A tyrosine on a helix was the landmark of this site, which stretched from helices to a β-strand on a stress-response A/B barrel domain-containing protein from Bacteroidota. The binder was a 124-residue nanobody. All structures and binding effects here were computed, not measured, and may be mistaken.

Target: MKKVIIGFIKLKKDVNREQFEAFENRVSQYNVTLSSHERFKVLRTLEVMGNDHEAPLYDYIEIIDIHSLQAMYHHINHDDNLKQFIQEFTAFVEYSQFLTTESIVDVQEQVPISY

Starting nanobody: EVQLVESGGGVVQPGGSLRLSCAASGFTFSISNMYWYRQAAGIERELIASISFSGITNYADSVKGRFTISRDNSENTMYLQMNSLRAEDTGLYYCVKSNFLNIDRSGRDFFKHWGQGTLVTVSS

Modelled complex:
């Protein structure tokens, strides 16, 4: 059954954001080569919607479409590159929470004919 | 619900051995870091051994060479083999887990979960 993993990430105060974003790019490119992963998306938060004076609670959100949660856990336990990436990830992070989710609504606009 | 149930404690003579077990349920064991803490009377809890989700072990100096932590992911169980036991090993032994991706460094320690403990008494 297809699952979506959503990660909420707050970085440590003193870490370099460009370095974190470069790291996320390397990790995502590697992860989509694994049979468990379909898509890996990393979003940078910009502002609280409707209130650009309020600091967002998180710096980044990851959205990871996976084919199999079981296969993903297997890779985490047996792939030395993933183990290393996890160690590097934790060094950037003050707070993170990753949730397994499933879509209950998934509506996409129909692409109109261009003029 | 997370459940961590320790067993295998008891009374043993100095120089003896015990094997502790921690039966885990309500979470994915194979992606969790696991820990043994102990608490002697009147003392703060002490981390004595850890084993990562990937199998990397660490030990407090006081137990190195005498204690061995292990895990069996197929049985959702962590073990502590304790050899050459000493009187100072007496205490309440706790099984503890954390998830490798759920991190809270704010001091709340939100993602650690603790068992109720099993008592080890080393006396002649």
């Amino acid at each position: 059954m297809k699952k979506v993993i959503i990660g909420f990430i707050k970085l440590k105060k003193d870490v370099n954001r460009e370095q974190f974003e470069a790291f996320e790019n390397r990790v995502s490119q590697y992860n989509v080569t694994l049979s468990s992963h379909e898509r890996f998306k990393v979003l940078r938060t910009l502002e609280v919607m409707g209130n650009d004076h309020e600091a967002p609670l998180y710096d980044y959100i990851e959205i990871i479409d996976i084919h199999s949660l079981q296969a993903m856990y297997h890779h985490i336990n047996h792939d030395d590159n993933l183990k290393q990436f996890i160690q590097e990830f934790t060094a950037f992070v003050e707070y993170s929470q990753f949730l397994t989710t499933e879509s209950i609504v998934d509506v996409q606009e129909q692409v109109p004919i261009s003029y | 619900e997370v459940q961590l149930v320790e067993s295998g404690g008891g009374v043993v003579q100095p120089g003896g051995s015990l094997r502790l077990s921690c039966a885990a349920s309500g979470f994915t064991f194979s992606i969790s870091n696991m820990y043994w803490y102990r608490q002697a009377a009147g003392i703060e809890r002490e981390l004595i051994a850890s084993i990562s989700f990937s199998g990397i072990t660490n030990y407090a100096d006081s137990v190195k060479g005498r204690f061995t932590i292990s895990r069996d992911n197929s049985e959702n169980t962590m073990y502590l083999q304790m050899n050459s036991l000493r009187a100072e090993d007496t205490g309440l032994y706790y099984c503890v887990k954390s998830n490798f991706l759920n991190i809270d460094r704010s001091g709340r320690d939100f993602f650690k979960h603790w068992g109720q403990g099993t008592l080890v008494t080393v006396s002649s």

Numbering is sequential along each chain. At the start, the nanobody's CDR1 lay against that tyrosine, target Y73, while F53 of CDR2 and F100 of CDR3 shared the helical target residues I76 and I86. More of CDR3 ran along the target's strand from E94 to F98.

In round 1, the model expected binding to fall sharply with S54M+F100Q. Binder S54 had rested on target K83, and F100 on the two isoleucines, but the variant could not be placed reliably. Trading a phenyl ring for an amide on a hydrophobic patch was a plausible cause, though the bulkier methionine may have contributed.

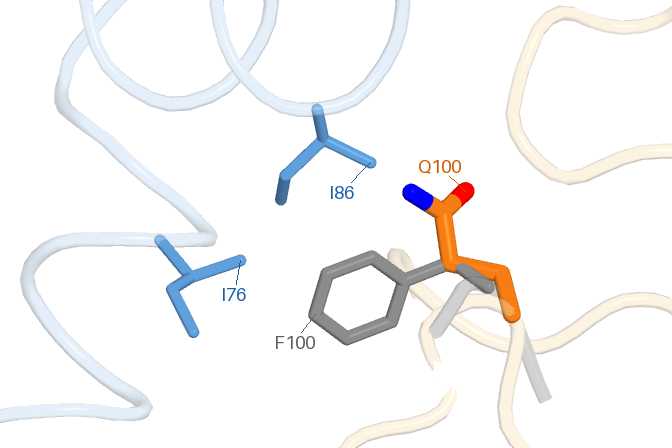
F100Q beside target I76 and I86, with the old side chain gray, the new one orange and target residues blue. In every panel, a dashed line is a polar contact in that particular model; the description keeps to bonds found in a majority of the models.

The I103R+S106Y variant of round 2, also built from the starting design, was predicted to be much the weaker binder. In CDR3, I103 had sat against target F89, T90 and V93, while S106 only grazed E94. No dependable pose emerged. A charge on that largely nonpolar surface could be costly, but the two mutations were not separated.

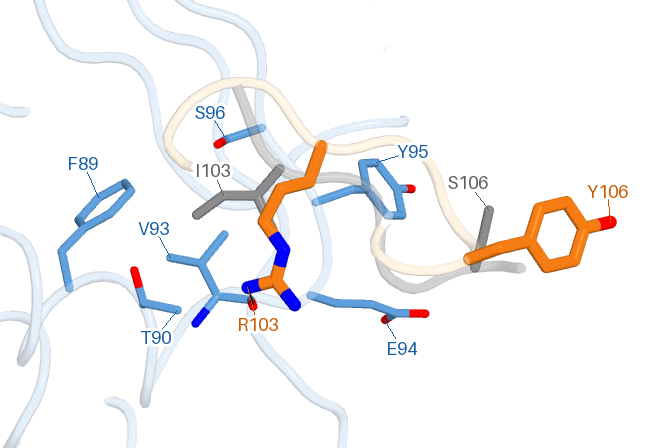
I103R+S106Y with target F89, T90 and V93 through S96.

In round 3, the sequence containing T28F+N102S bound more tightly in the model. Binder F28 kept the threonine's contact with target Y73, offering it a broader, aromatic face. S102 gave up the asparagine's packing on target Q97 and its hydrogen bond to the F98 backbone, while neighbouring L101 gained contact with target I86. Either mutation could have supplied the benefit, and both were carried forward.

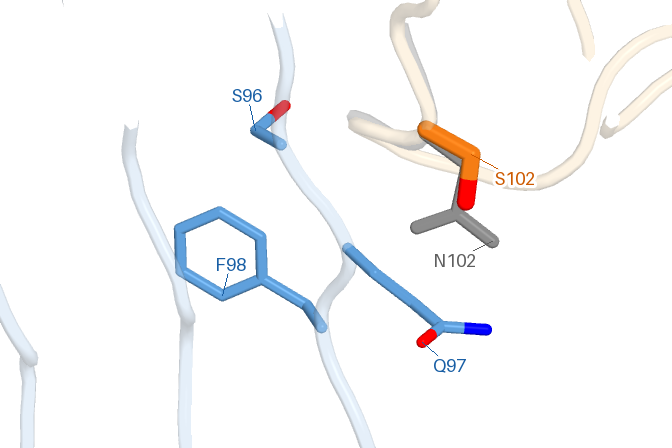
N102S alongside target S96, Q97 and F98.

I103S, in round 4, was computed to be unfavorable relative to the best design so far. The isoleucine had covered target T90 and V93 and made a main-chain hydrogen bond with S96. With serine, the nanobody's placement became uncertain, probably because so small and polar a side chain could not replace that packing.

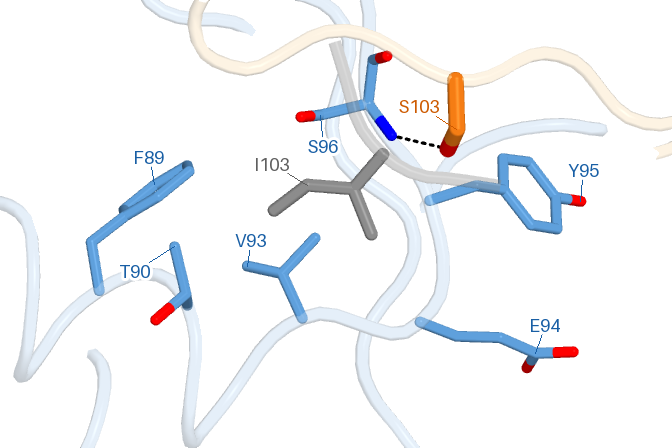
I103S near target F89, T90, V93 and S96.

Round 5's I103Q was likely a setback. Glutamine kept the backbone bond with target S96 and the packing on T90, and added hydrogen bonds to the T90 and V93 backbones. It no longer packed against V93, however, suggesting that new polar bonds did not repay the lost hydrophobic contact.

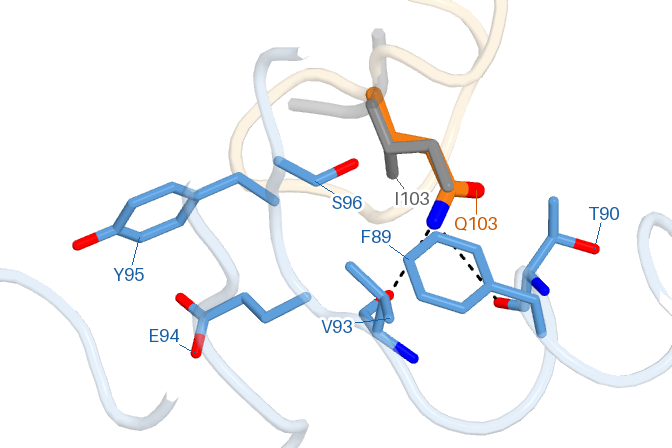
I103Q with target T90, V93, S96 and their neighbours.

With I31L swapped in for round 6, the nanobody ended up a stronger predicted binder. This CDR1 residue leaned on target Y73 both before and after. Moving the branch one carbon outward may have improved the fit, though the contacts alone did not show why. L31 joined the best design so far.

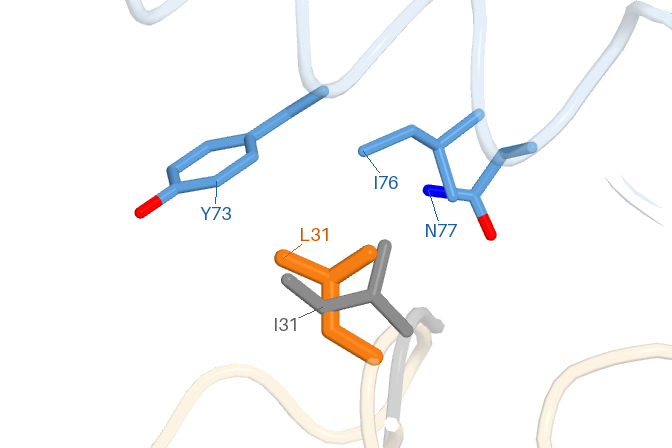
I31L beside target Y73, I76 and N77.

For I103Q+F111Y in round 7, the model expected binding to drop steeply. Binder I103 had contacted target T90 and V93, and F111, late in CDR3, had lain across Y95 and Q97. The variant found no convincing pose. Glutamine had already hurt on its own, so the effect of the added tyrosine hydroxyl remained unclear.

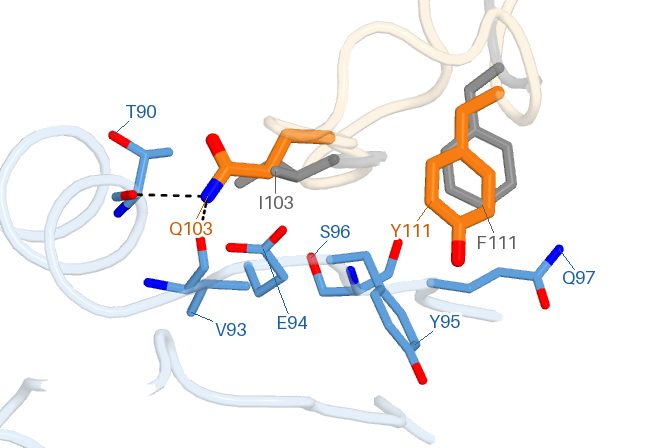
I103Q+F111Y with target T90 and V93 through Q97.

Round 8's L31F+I56N variant came out far weaker in the prediction than the best design so far. L31 had packed against target Y73, while I56 in CDR2 just brushed Q87, and no trustworthy arrangement replaced these contacts. The ring may have been too large for position 31, or the polar asparagine may have unsettled CDR2.

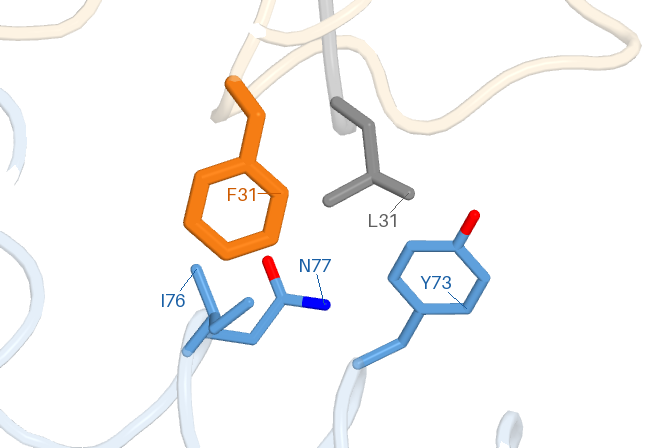
L31F near target Y73, I76 and N77.

In round 9, the sequence containing L101I bound with essentially unchanged tightness in the model. Both isomers packed against target F89 and F98 and hydrogen-bonded through the backbone to S96, so this hydrophobic spot seemed to accept either shape. Binder S102 and I103 gained hydrogen bonds to target F98 and S96, respectively, without evident benefit. Leucine stayed.

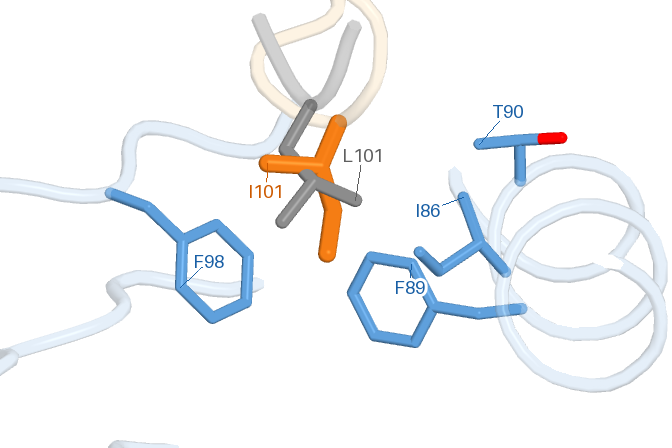
L101I among target I86, F89, T90 and F98.

S30N, in round 10, was computed to be strongly unfavorable. Serine and asparagine alike only skimmed target N77 from CDR1. Farther away, binder F111 lost its contact with target Y95 and I103 gained one with F89. That hinted at a shifted pose, but the local contacts did not explain so large a loss.

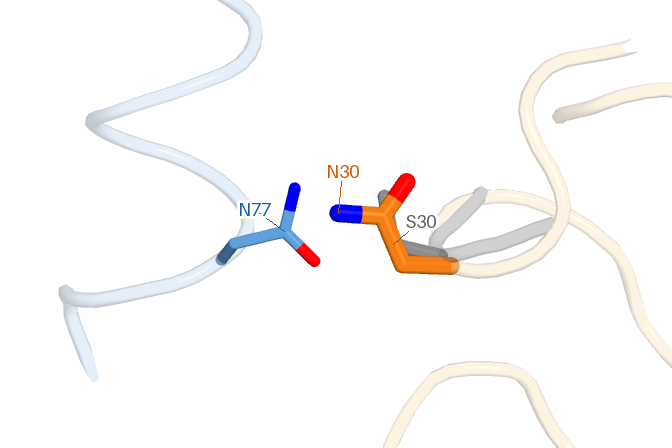
S30N next to target N77.

Round 11's S30D+R105K was probably a step backward. Aspartate remained at the fringe of target N77. In CDR3, lysine reproduced the arginine's contacts, packing on target K12 and E94 and bonding to the backbone at T90, V93 and E94, with its positive charge still close to K12. Binder I103 also picked up target F89. Nothing in these contacts accounted for the decline.

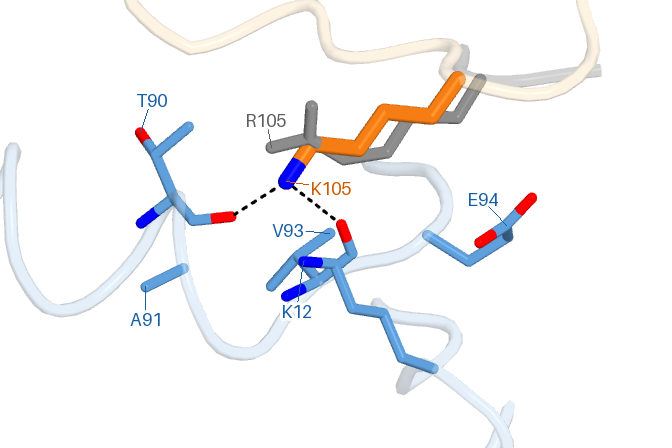
R105K with target K12, T90, A91, V93 and E94.

Swapping in S30R+I103V for round 12 left a much weaker predicted binder. Arginine now reached target N77 properly, and valine kept the contacts with T90, V93 and S96 while adding Y95. Extra contacts were evidently no guarantee of improvement. Losing S30 would fit the preceding rounds as a cause, though the shorter valine could not be cleared.

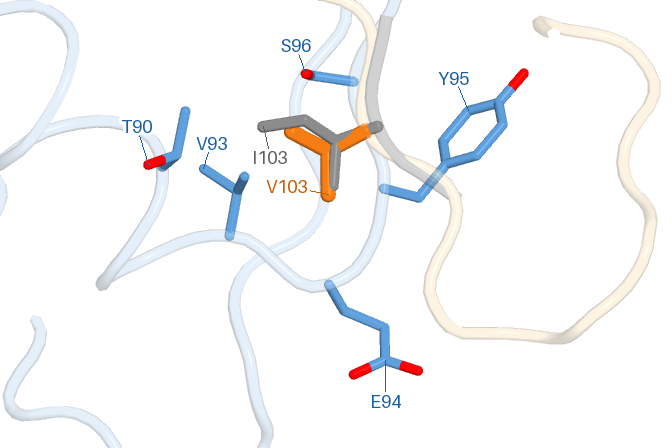
I103V against target T90 and V93 through S96.

For F53K in round 13, the model expected a large fall in binding. The CDR2 ring had nestled against target I76, K83 and I86, and without it no reliable pose was found. Lysine presumably sacrificed the hydrophobic packing while bringing a like charge toward K83.

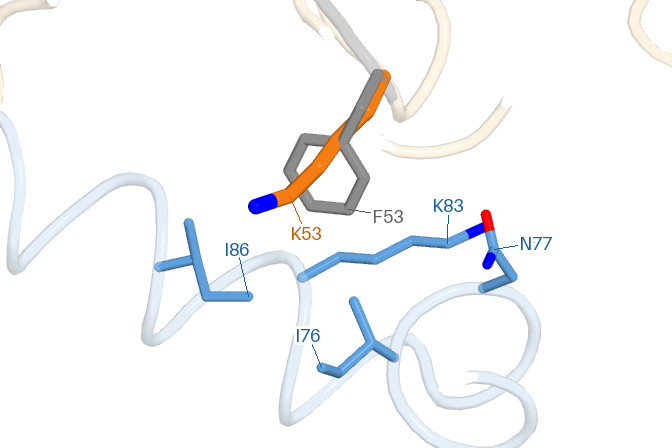
F53K laid onto the earlier design's pose, with target I76, N77, K83 and I86.

The F53E+R105F variant of round 14 was modelled as a far weaker binder, and its position on the target was uncertain. Glutamate might have paired with target K83, but it removed the ring from I76 and I86. Phenylalanine at 105, meanwhile, could not make the arginine's side-chain hydrogen bonds to the target backbone at T90 and V93. Either loss might have sufficed.

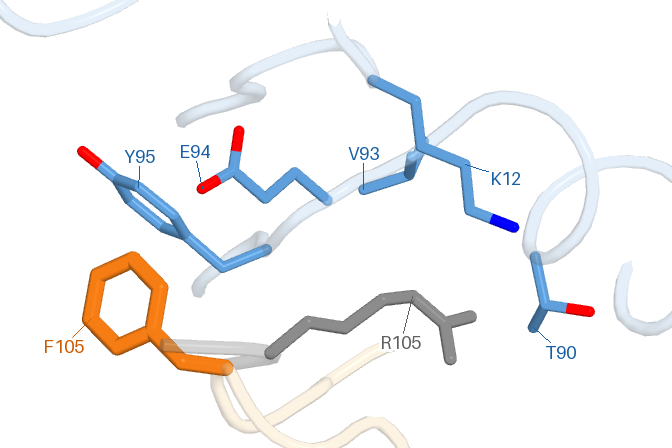
R105F near target K12, T90, V93, E94 and Y95.

In round 15, the sequence containing S30F was predicted to bind much more loosely. The serine had made only glancing contact with target N77, yet the variant had no credible pose. Since amide, acidic, basic and aromatic replacements had all appeared in poorer designs, I suspect that small size, or serine's influence on the loop, mattered here.

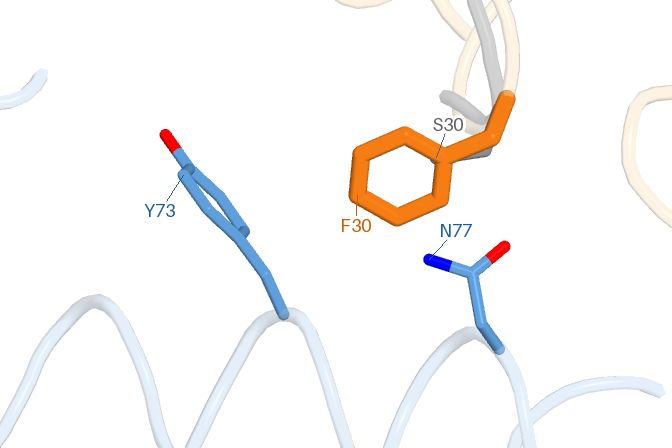
S30F laid onto the earlier design's pose, with target Y73 and N77.

F28L+F110R, in round 16, was computed to be favorable. Leucine kept the packing on target Y73, so that contact did not require a ring. In CDR3, F110 had made no lasting contact, whereas arginine just reached target Y95. These modest changes did not reveal which mutation helped, and both were kept.

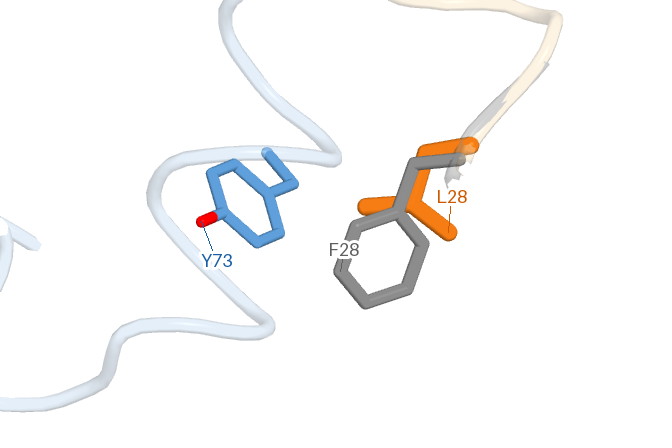
F28L against target Y73.

That made T28L+I31L+N102S+F110R the best design overall. It was predicted to bind far better than the starting nanobody, with moderate confidence in the modelled interface.

Final nanobody: EVQLVESGGGVVQPGGSLRLSCAASGFLFSLSNMYWYRQAAGIERELIASISFSGITNYADSVKGRFTISRDNSENTMYLQMNSLRAEDTGLYYCVKSNFLSIDRSGRDRFKHWGQGTLVTVSS

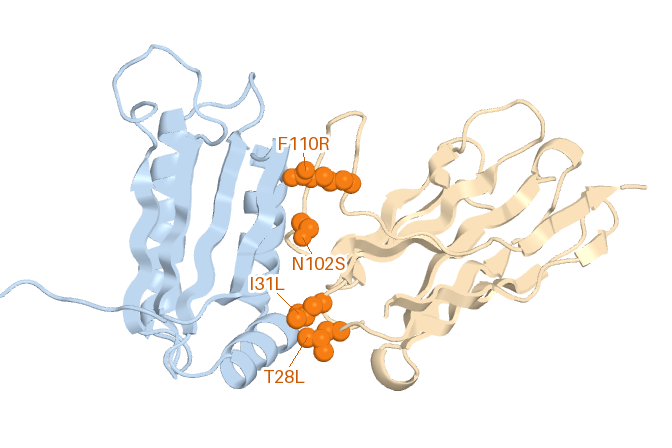
The final complex, with the target pale blue, the binder pale orange and side chains that differ from the start as orange spheres.

For this target, the predictions favored hydrophobic cover on the helices together with backbone pairing along the strand. The best design met target Y73 with leucines at binder positions 28 and 31, though only L31 was tested alone. It kept F53 and F100 over target I76 and I86, and position 101 accepted leucine or isoleucine against F89 and F98. Isoleucine was preferred at 103, covering target T90 and V93 while its backbone paired with S96. A long hydrogen-bond donor, R105, reached the target backbone nearby, and aromatic F111 lay on target Y95 and Q97, although neither was varied in isolation. The predictions argued against putting polar or charged side chains at binder positions 53 and 103, and less certainly at 100, and against enlarging S30, however light its contact looked.